The target is the DUF6578 domain-containing protein from Micropruina sp.

Target sequence: MTVEIVVGGWEHECCGPEIRLNDIVRWDVRAGADGVRHATHHQVEDVSGTVRGRVAELALLDQATGGRIPIDRVPSGGALVGNQAADDPMVTRLDTGETVRLSGAAQFLVCVQPG

Starting nanobody, numbered sequentially along the chain: EVQLLESGGGLVQAGDSLRLSCAASGRTSRIAIMGWFRQAPGKEREFVAAIEWGEDISYYADSVKGRFTISRDNAKNTVYLQMNSLKPEDTAIYYCAAAEPGGVFSASSRRGYNYWGQGTQVTVSS

Modelled complex:
């Protein structure tokens, strides 16, 4: 059973690392207004739990449709906003094989298999 | 400033065991995770194992699960890697690493770790 976590917004732009399939992670999460888990870099009072496991799926969220586009990696926040970063904002769509350049507006779904 | 010092490497035969140690010194109060990476000749540094300092939670690469055990002694600021049933493929320089992780941390990514030791050689002959 996987746990779905949203990654994006100002926290990812500020401080978010590159995320790859099969990464072994420990993430603090908060419940957003939508009830969906969001990764958070801030150890603040709104942290609702910690998710530990292996990244099993990555998707780019299409905010207009709610659709999910499977991708090979989530770029770091720095790469997405054009700051100094070791990685770049290019991702490969796994459904088409096409390479897409992403920006800081992008949001992602990360599916973590616990354990 | 944190310093990490590995020990316990050496030359052994396939099937043998070794125990690595890594002692942390300096400003260690913010360290929350310690672990081990390894680098074989011609390969990139890869994750082996990590342990949380505040909880009994350990992480392992698939290639070492069931053979390696990570443990810690908080009083000594030391982490250990017990390596059993060693294979020639385990030959590498083993690096101790430590992290002051934020809320979004990848235990398997070297980029998540703030401090690194100089490494200790493990050689497993067939």
């Amino acid at each position: 059973m996987t746990v779905e976590i949203v990654v994006g917004g100002w926290e990812h732009e500020c401080c978010g690392p590159e995320i790859r399939l099969n990464d072994i992670v420990r993430w603090d999460v908060r419940a957003g207004a939508d009830g969906v888990r969001h990764a958070t870099h801030h150890q603040v009072e709104d942290v609702s739990g910690t998710v530990r496991g292996r990244v099993a799926e990555l998707a780019l969220l299409d905010q207009a449709t709610g659709g999910r586009i499977p991708i090979d990696r989530v770029p770091s926040g720095g790469a997405l906003v054009g700051n100094q970063a070791a990685d770049d904002p290019m991702v490969t769509r796994l459904d088409t094989g096409e390479t897409v350049r992403l920006s800081g507006a992008a949001q992602f779904l990360v599916c973590v298999q616990p354990g | 400033e944190v310093q990490l010092l590995e020990s316990g490497g050496g030359l052994v035969q396939a099937g043998d065991s070794l125990r690595l140690s890594c002692a942390a010194s300096g400003r260690t109060s913010r360290i929350a995770i310690m672990g081990w990476f390894r680098q074989a000749p011609g390969k990139e540094r890869e994750f082996v194992a990590a342990i949380e300092w505040g909880e009994d939670i350990s992480y392992y690469a698939d290639s070492v699960k069931g053979r390696f055990t990570i443990s810690r002694d908080n009083a000594k600021n030391t982490v250990y890697l017990q390596m059993n049933s060693l294979k020639p493929e385990d030959t590498a320089i083993y690096y101790c690493a430590a992290a002051e992780p934020g809320g979004v941390f990848s235990a398997s990514s070297r980029r998540g770790y703030n401090y690194w030791g100089q490494g200790t050689q493990v050689t497993v002959s067939s």

All structures and outcomes here come from computational prediction, and nothing has been measured in the lab.

## Variant 1

G103H+S108L ranks far worse than the starting sequence. In the binder's CDR3, Gly103 pairs backbone to backbone with target Asp28, while Ser108 lies against target Ile24 and hydrogen-bonds to its backbone. Leucine has no hydroxyl to offer there, but the variant cannot be placed reliably on the target, and neither edit can be blamed alone.

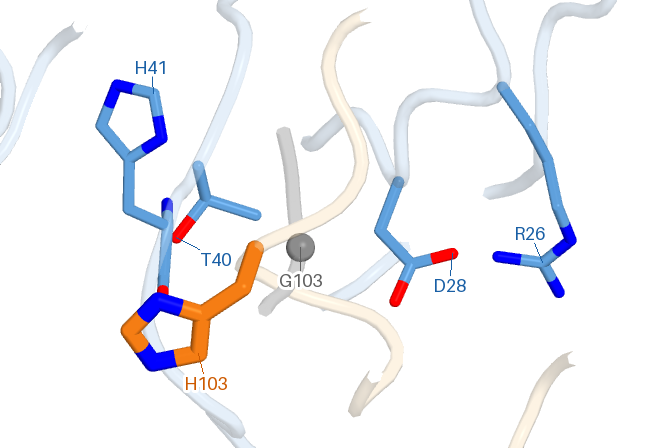
G103H near target Arg26, Asp28, Thr40 and His41, with the old side chain gray, the new one orange and target residues blue. Only one of the repeated predictions is pictured each time, with dashes for its possible hydrogen bonds; the text goes by what most predictions agree on, which may be fewer bonds.

## Variant 2

With F105V+S108A, computed binding goes down sharply. Binder Phe105 makes a backbone hydrogen bond with target Arg26, on the same strand as Ile24. Valine puts a branch next to that backbone link, and alanine removes the binder's Ser108 hydroxyl. Either could matter, since no dependable complex emerges to inspect.

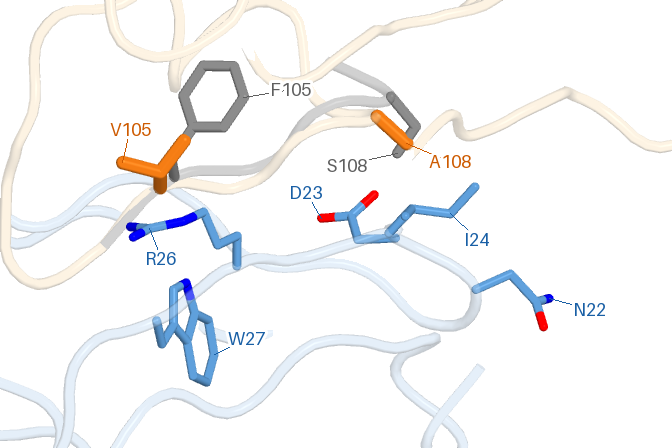
F105V+S108A beside target Asn22, Asp23, Ile24, Arg26 and Trp27.

## Variant 3

Y59R+G103Y is a much poorer predicted binder, with an uncertain placement. In CDR2, binder Tyr59 rests on target Ile24 and hydrogen-bonds to target Arg52. An arginine there may be repelled by that positive neighbour, though the large ring added at binder position 103 could also contribute.

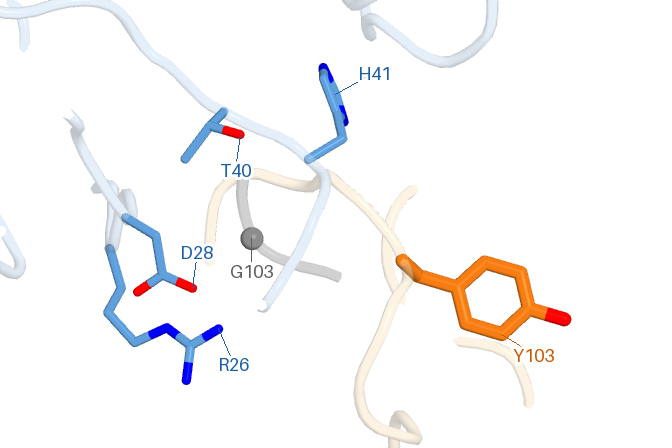
G103Y, laid onto the earlier design's pose, near target Arg26, Asp28, Thr40 and His41.

## Variant 4

F105L+A107I scores far above the starting sequence. Both CDR3 positions keep their backbone hydrogen bonds, 105 to target Arg26 and 107 to target Ile24. Leu105 now also packs against Arg26, and Ile107 covers target Ile24, Val25 and Arg26, which alanine did not. Elsewhere, binder Tyr59 settles against target Arg52 and binder Val104 leaves target Ala39.

The likely gain is nonpolar packing added over an existing strand pairing, and isoleucine is well suited to an extended backbone. The two edits share the credit, and this variant becomes the parent sequence.

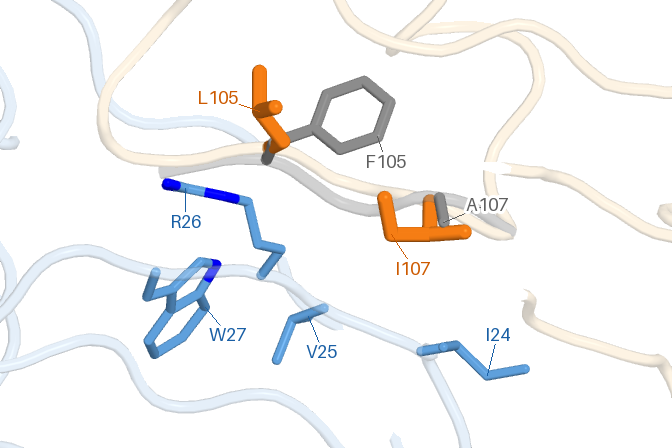
F105L+A107I along target Ile24, Val25, Arg26 and Trp27.

## Variant 5

Computed binding drops steeply for I107P+S108Y, and no reliable pose remains. In the parent sequence, both binder positions make backbone hydrogen bonds with target Ile24. Proline lacks an amide hydrogen and fits poorly in a paired strand, while tyrosine is far bulkier than serine. Either might break the pairing.

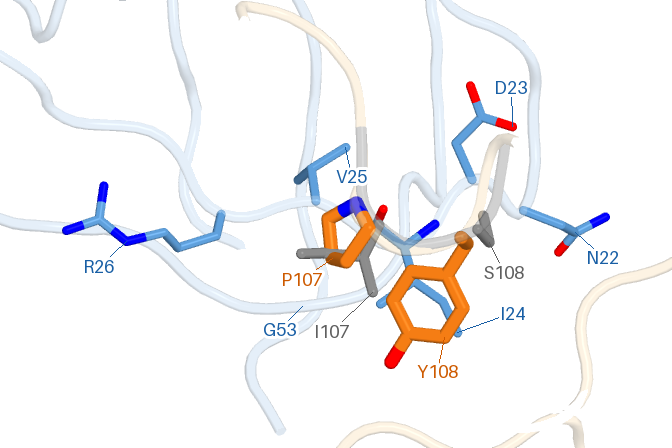
I107P+S108Y, laid onto the earlier design's pose, beside target Asn22 through Arg26 and Gly53.

## Variant 6

G103H+S106I ranks better than the parent sequence. Binder His103 keeps glycine's backbone link to target Asp28, adds another hydrogen bond to it, and packs on target Asp28, His41 and Val44. Binder Ser106 only grazed target Pro17 and Ile24, whereas Ile106 sits against target Pro17, Asp23 and Trp27. Binder Leu105 trades its packing on target Arg26 for a backbone hydrogen bond to target Trp27.

Both larger side chains appear to fill unused space, and both are carried forward. That histidine fits here casts suspicion on S108L in variant 1, although the backgrounds differ.

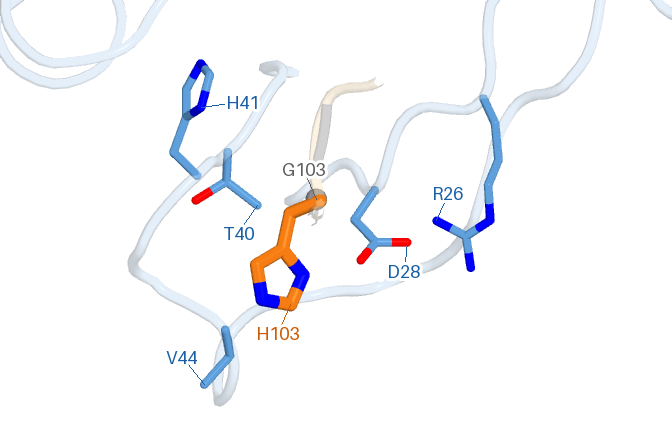
G103H among target Arg26, Asp28, Thr40, His41 and Val44.

## Variant 7

I107W is expected to be a far weaker binder than the parent sequence. Binder Ile107 lies closely over target Ile24, Val25 and Arg26, and with tryptophan the prediction finds no convincing arrangement. The indole is probably too large to fit while the backbones stay paired.

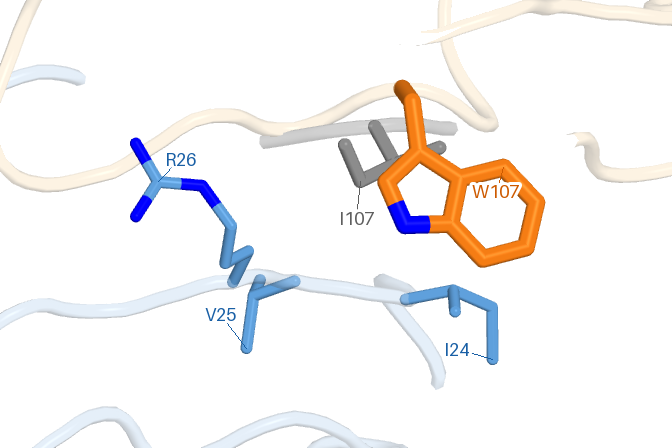
I107W beside target Ile24, Val25 and Arg26.

## Variant 8

V104L leaves computed binding about level. Binder Val104 nestles among target Pro17, Trp27, Ala39, Thr40 and His41, and leucine keeps all but Pro17. Binder Leu105 regains packing on target Arg26, but binder Ile106 and Ile107 slip off target Trp27 and Val25, respectively. The pocket seems to accept either aliphatic residue, and valine stays.

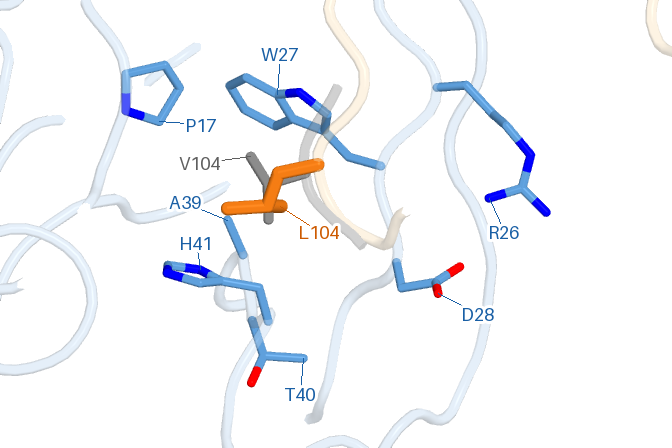
V104L with target Pro17, Arg26, Trp27, Asp28, Ala39, Thr40 and His41.

## Variant 9

I106Y+S108H scores far below the parent sequence. Rings replace binder Ile106, which packs on target Pro17, Asp23 and Trp27, and binder Ser108, which is held close to target Ile24. Crowding is plausible, but the pose is too uncertain to show it at either site.

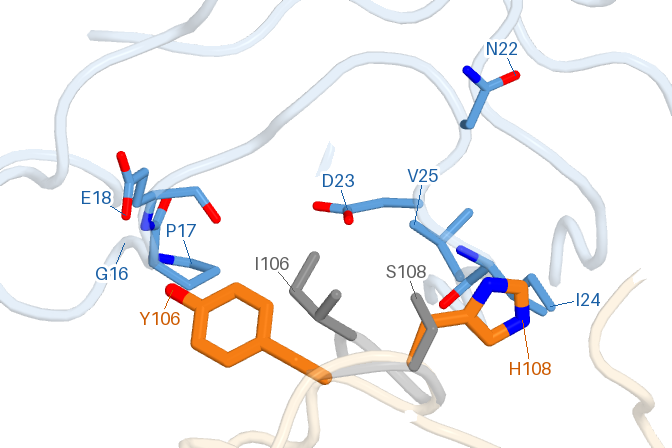
I106Y+S108H, laid onto the earlier design's pose, near target Gly16 through Glu18 and Asn22 through Val25.

## Variant 10

Y59Q is a poorer predicted binder. Glutamine in CDR2 still touches target Ile24 but loses tyrosine's packing and hydrogen bond with target Arg52. The salt bridge from binder framework Asp62 to target Arg54 also goes, as does binder Ile107's contact with target Val25. Tyrosine's ring and hydroxyl apparently span Ile24 and Arg52 in a way glutamine cannot.

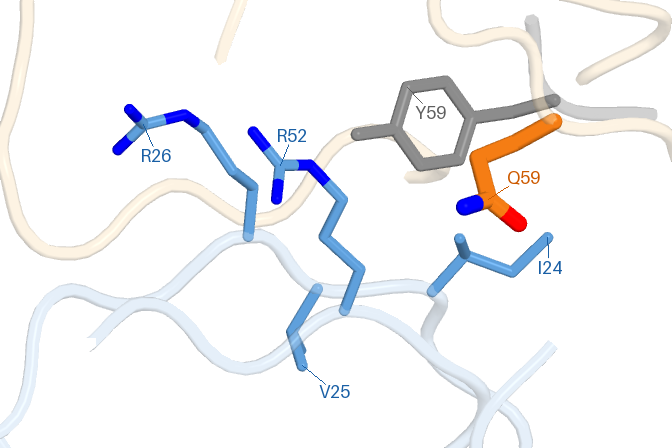
Y59Q near target Ile24, Val25, Arg26 and Arg52.

## Variant 11

For L105M+S108D, computed binding goes down. Binder Met105 keeps the backbone link to target Arg26 and packs on it, but loses the hydrogen bond to target Trp27. Binder Asp108 still hydrogen-bonds to the backbone of target Ile24, though the backbone-to-backbone link is gone and its charge sits near target Asp23.

Binder His103 also loses its backbone pairing with target Asp28, so both ends of the paired segment loosen, despite new contacts from binder Glu52 and Arg111. Repulsion from Asp23 is a reasonable suspect, but is not isolated.

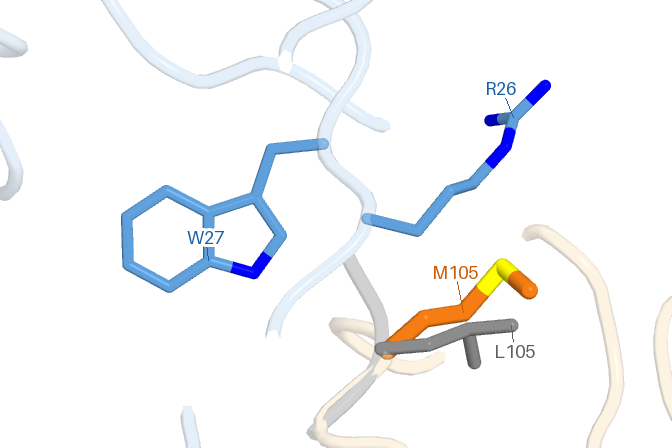
L105M beside target Arg26 and Trp27.

## Variant 12

A99I scores above the parent sequence and is carried forward. Neither alanine nor isoleucine at this early CDR3 position touches the target consistently. Binder Arg111 exchanges its salt bridge with target Glu18 for packing and a hydrogen bond to that residue's backbone, and comes near the like charge of target Arg20. Binder Ile106 loses target Trp27. These shifts do not clearly explain the gain, which may come from better support of the loop.

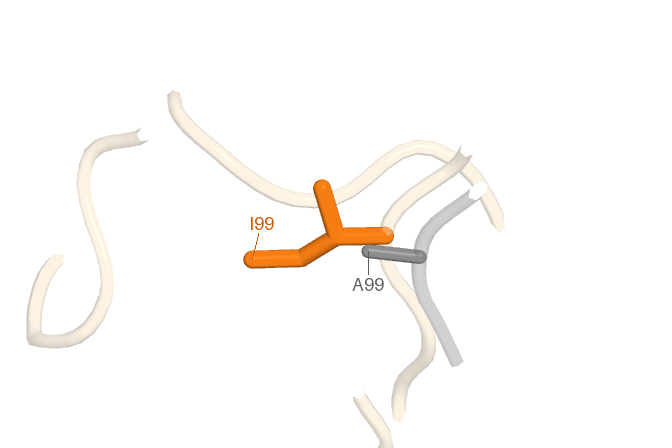
A99I, with no target residue close enough to be drawn.

## Variant 13

E52Y+R111Y ranks far worse. In CDR2, binder Glu52 forms salt bridges with target Arg26 and Arg52, and tyrosine only packs against them. Binder Arg111 engages target Glu18 and Arg20 and forms a salt bridge with target Asp23, whereas Tyr111 makes no lasting contact. Binder Ile57's packing and Tyr59's hydrogen bond to target Arg52 go too. The few new contacts elsewhere apparently cannot make up for losing charge pairing at both sites.

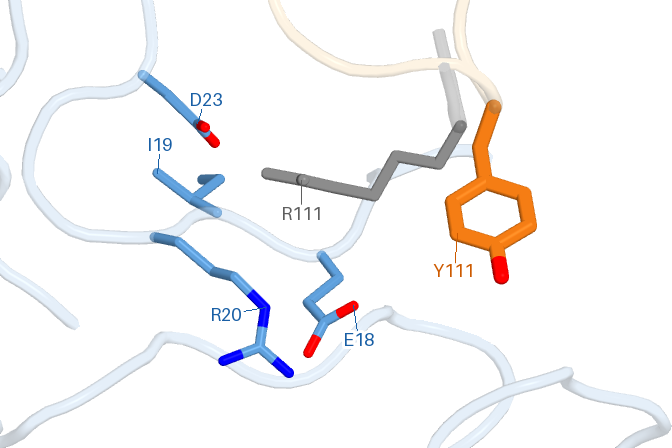
R111Y near target Glu18, Ile19, Arg20 and Asp23.

## Variant 14

Going back to alanine with I107A gives a weaker expected binder. The backbone link to target Ile24 survives, but the packing over target Ile24, Val25 and Arg26 disappears. Binder Glu52 loses its salt bridge to target Arg26, and binder Tyr59 and Leu105 lose hydrogen bonds to target Arg52 and Trp27, respectively. This single edit suggests that isoleucine contributed in variant 4, with alanine too small and tryptophan too large.

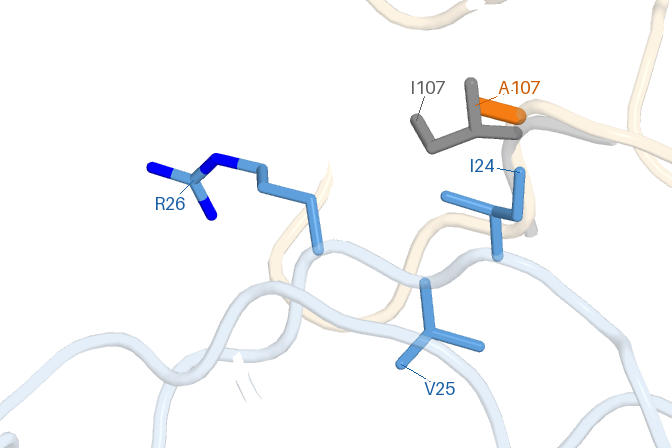
I107A beside target Ile24, Val25 and Arg26.

## Variant 15

E52M sends computed binding down a long way. Binder Met52 merely brushes target Arg26, and the salt bridges to target Arg26 and Arg52 are gone. Binder Tyr59 loses its hydrogen bond to target Arg52, and binder Ile107 comes off target Val25 and Arg26. The carboxylate probably holds both arginines in place for its neighbours, and its loss could account for much of the drop in variant 13.

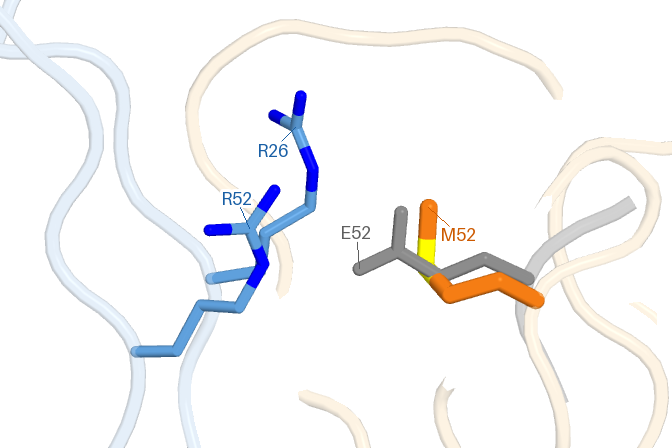
E52M near target Arg26 and Arg52.

## Variant 16

H103Y+R111K scores below the parent sequence. Binder Tyr103 keeps the backbone pairing and extends its packing to target His42 and Val47, but lacks histidine's extra hydrogen bond to target Asp28. Binder Lys111 forms a salt bridge with target Glu18 while giving up arginine's wider contacts, including target Asp23. Binder Leu105 and Ile107 also lose some grip on the strand. Broader packing does not seem to offset these losses, though the edits cannot be separated.

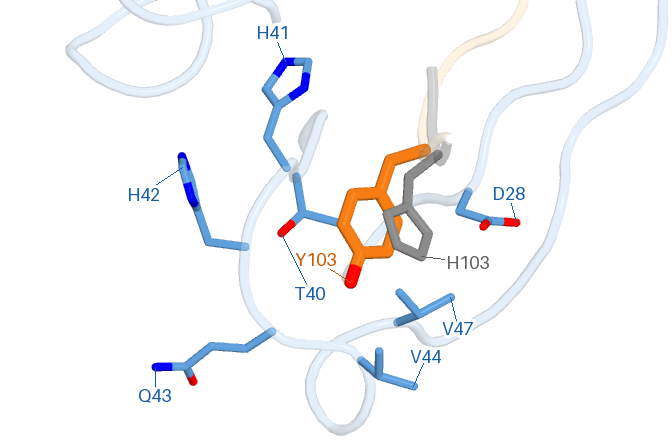
H103Y with target Asp28, Thr40 through Val44, and Val47.

## Variant 17

P101R+V104L ranks about even with the parent sequence, which is retained. Binder position 101 in CDR3 has no persistent target contact as proline or arginine. Binder Leu104 keeps valine's packing on target Pro17, Trp27 and His41 and adds target Ala39. Binder Tyr59 loses its hydrogen bond to target Arg52, while binder Asp62 and Lys65 part from target Arg54, removing both an attraction and a repulsion. Again, leucine offers no evident advantage.

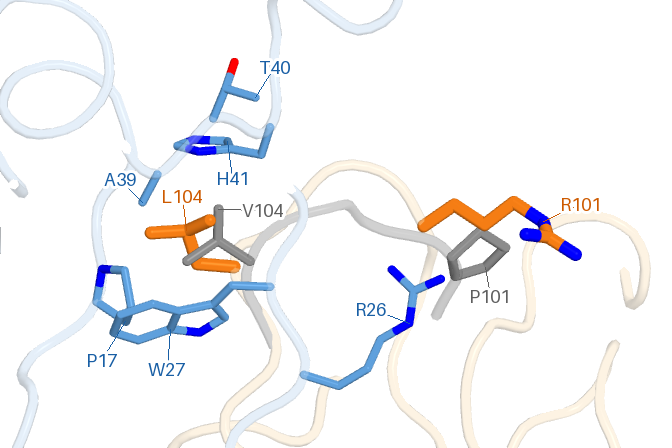
P101R+V104L with target Pro17, Arg26, Trp27, Ala39, Thr40 and His41.

## Variant 18

R111F is a poorer predicted binder than the parent sequence. Binder Phe111, like tyrosine earlier, makes no stable contact, forfeiting the hydrogen bond to the backbone of target Glu18 and the salt bridge to target Asp23. This mostly acidic patch seems to suit arginine's long, hydrogen-bonding side chain despite nearby target Arg20.

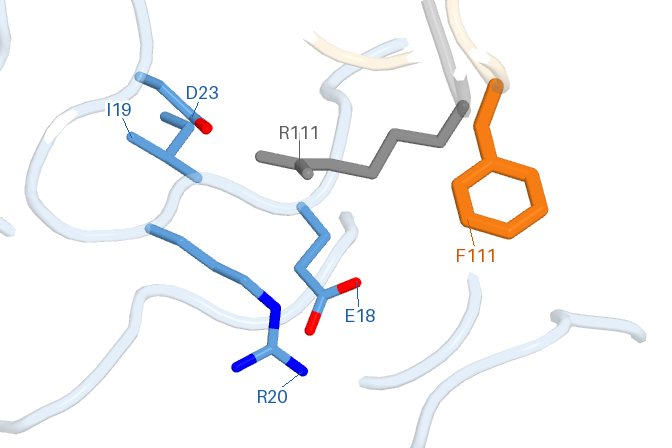
R111F near target Glu18, Ile19, Arg20 and Asp23.

## The final design

The best design is variant 12, carrying A99I+G103H+F105L+S106I+A107I. It ranks far better than the starting sequence, and its interface is predicted with confidence.

Final sequence: EVQLLESGGGLVQAGDSLRLSCAASGRTSRIAIMGWFRQAPGKEREFVAAIEWGEDISYYADSVKGRFTISRDNAKNTVYLQMNSLKPEDTAIYYCAAIEPGHVLIISSRRGYNYWGQGTQVTVSS

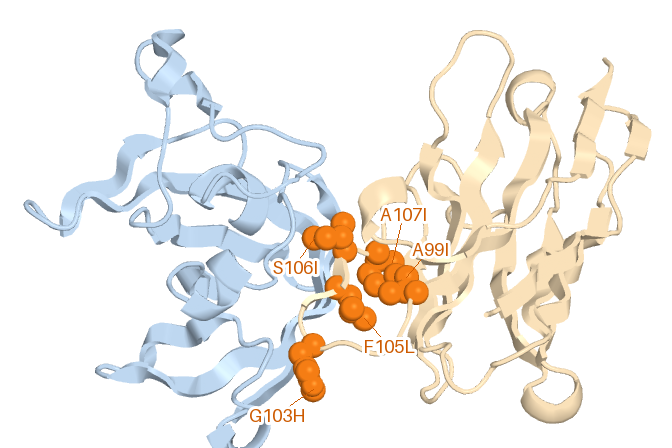
The whole final complex, with the target pale blue, the binder pale orange and the side chains that differ from the start as orange spheres.

## What this target wants

The predictions favor a CDR3 whose backbone pairs with target Ile24, Arg26 and Asp28 through binder positions 107, 105 and 103. Medium-sized aliphatic side chains suit this stretch: isoleucine at 107, valine or leucine at 104, and, on evidence from paired edits, Leu105 and Ile106. Histidine at 103 adds a polar contact with target Asp28. Binder Ile99 helps without direct contact.

Around this core, the predictions favor complementary charges. Binder Glu52 bridges target Arg26 and Arg52, with binder Glu55, Ile57 and Tyr59 also gathered around Arg52. Tyr59 appears to need its ring and hydroxyl, and binder Arg111 suits the patch at target Glu18 and Asp23.

The changes to avoid are a neutral residue at binder position 52, an aromatic at 111, and a very small or very bulky residue at 107, where proline is also suspect. Binder Ser108 is safest kept, since every variant replacing it ranks worse, although each also carries another edit.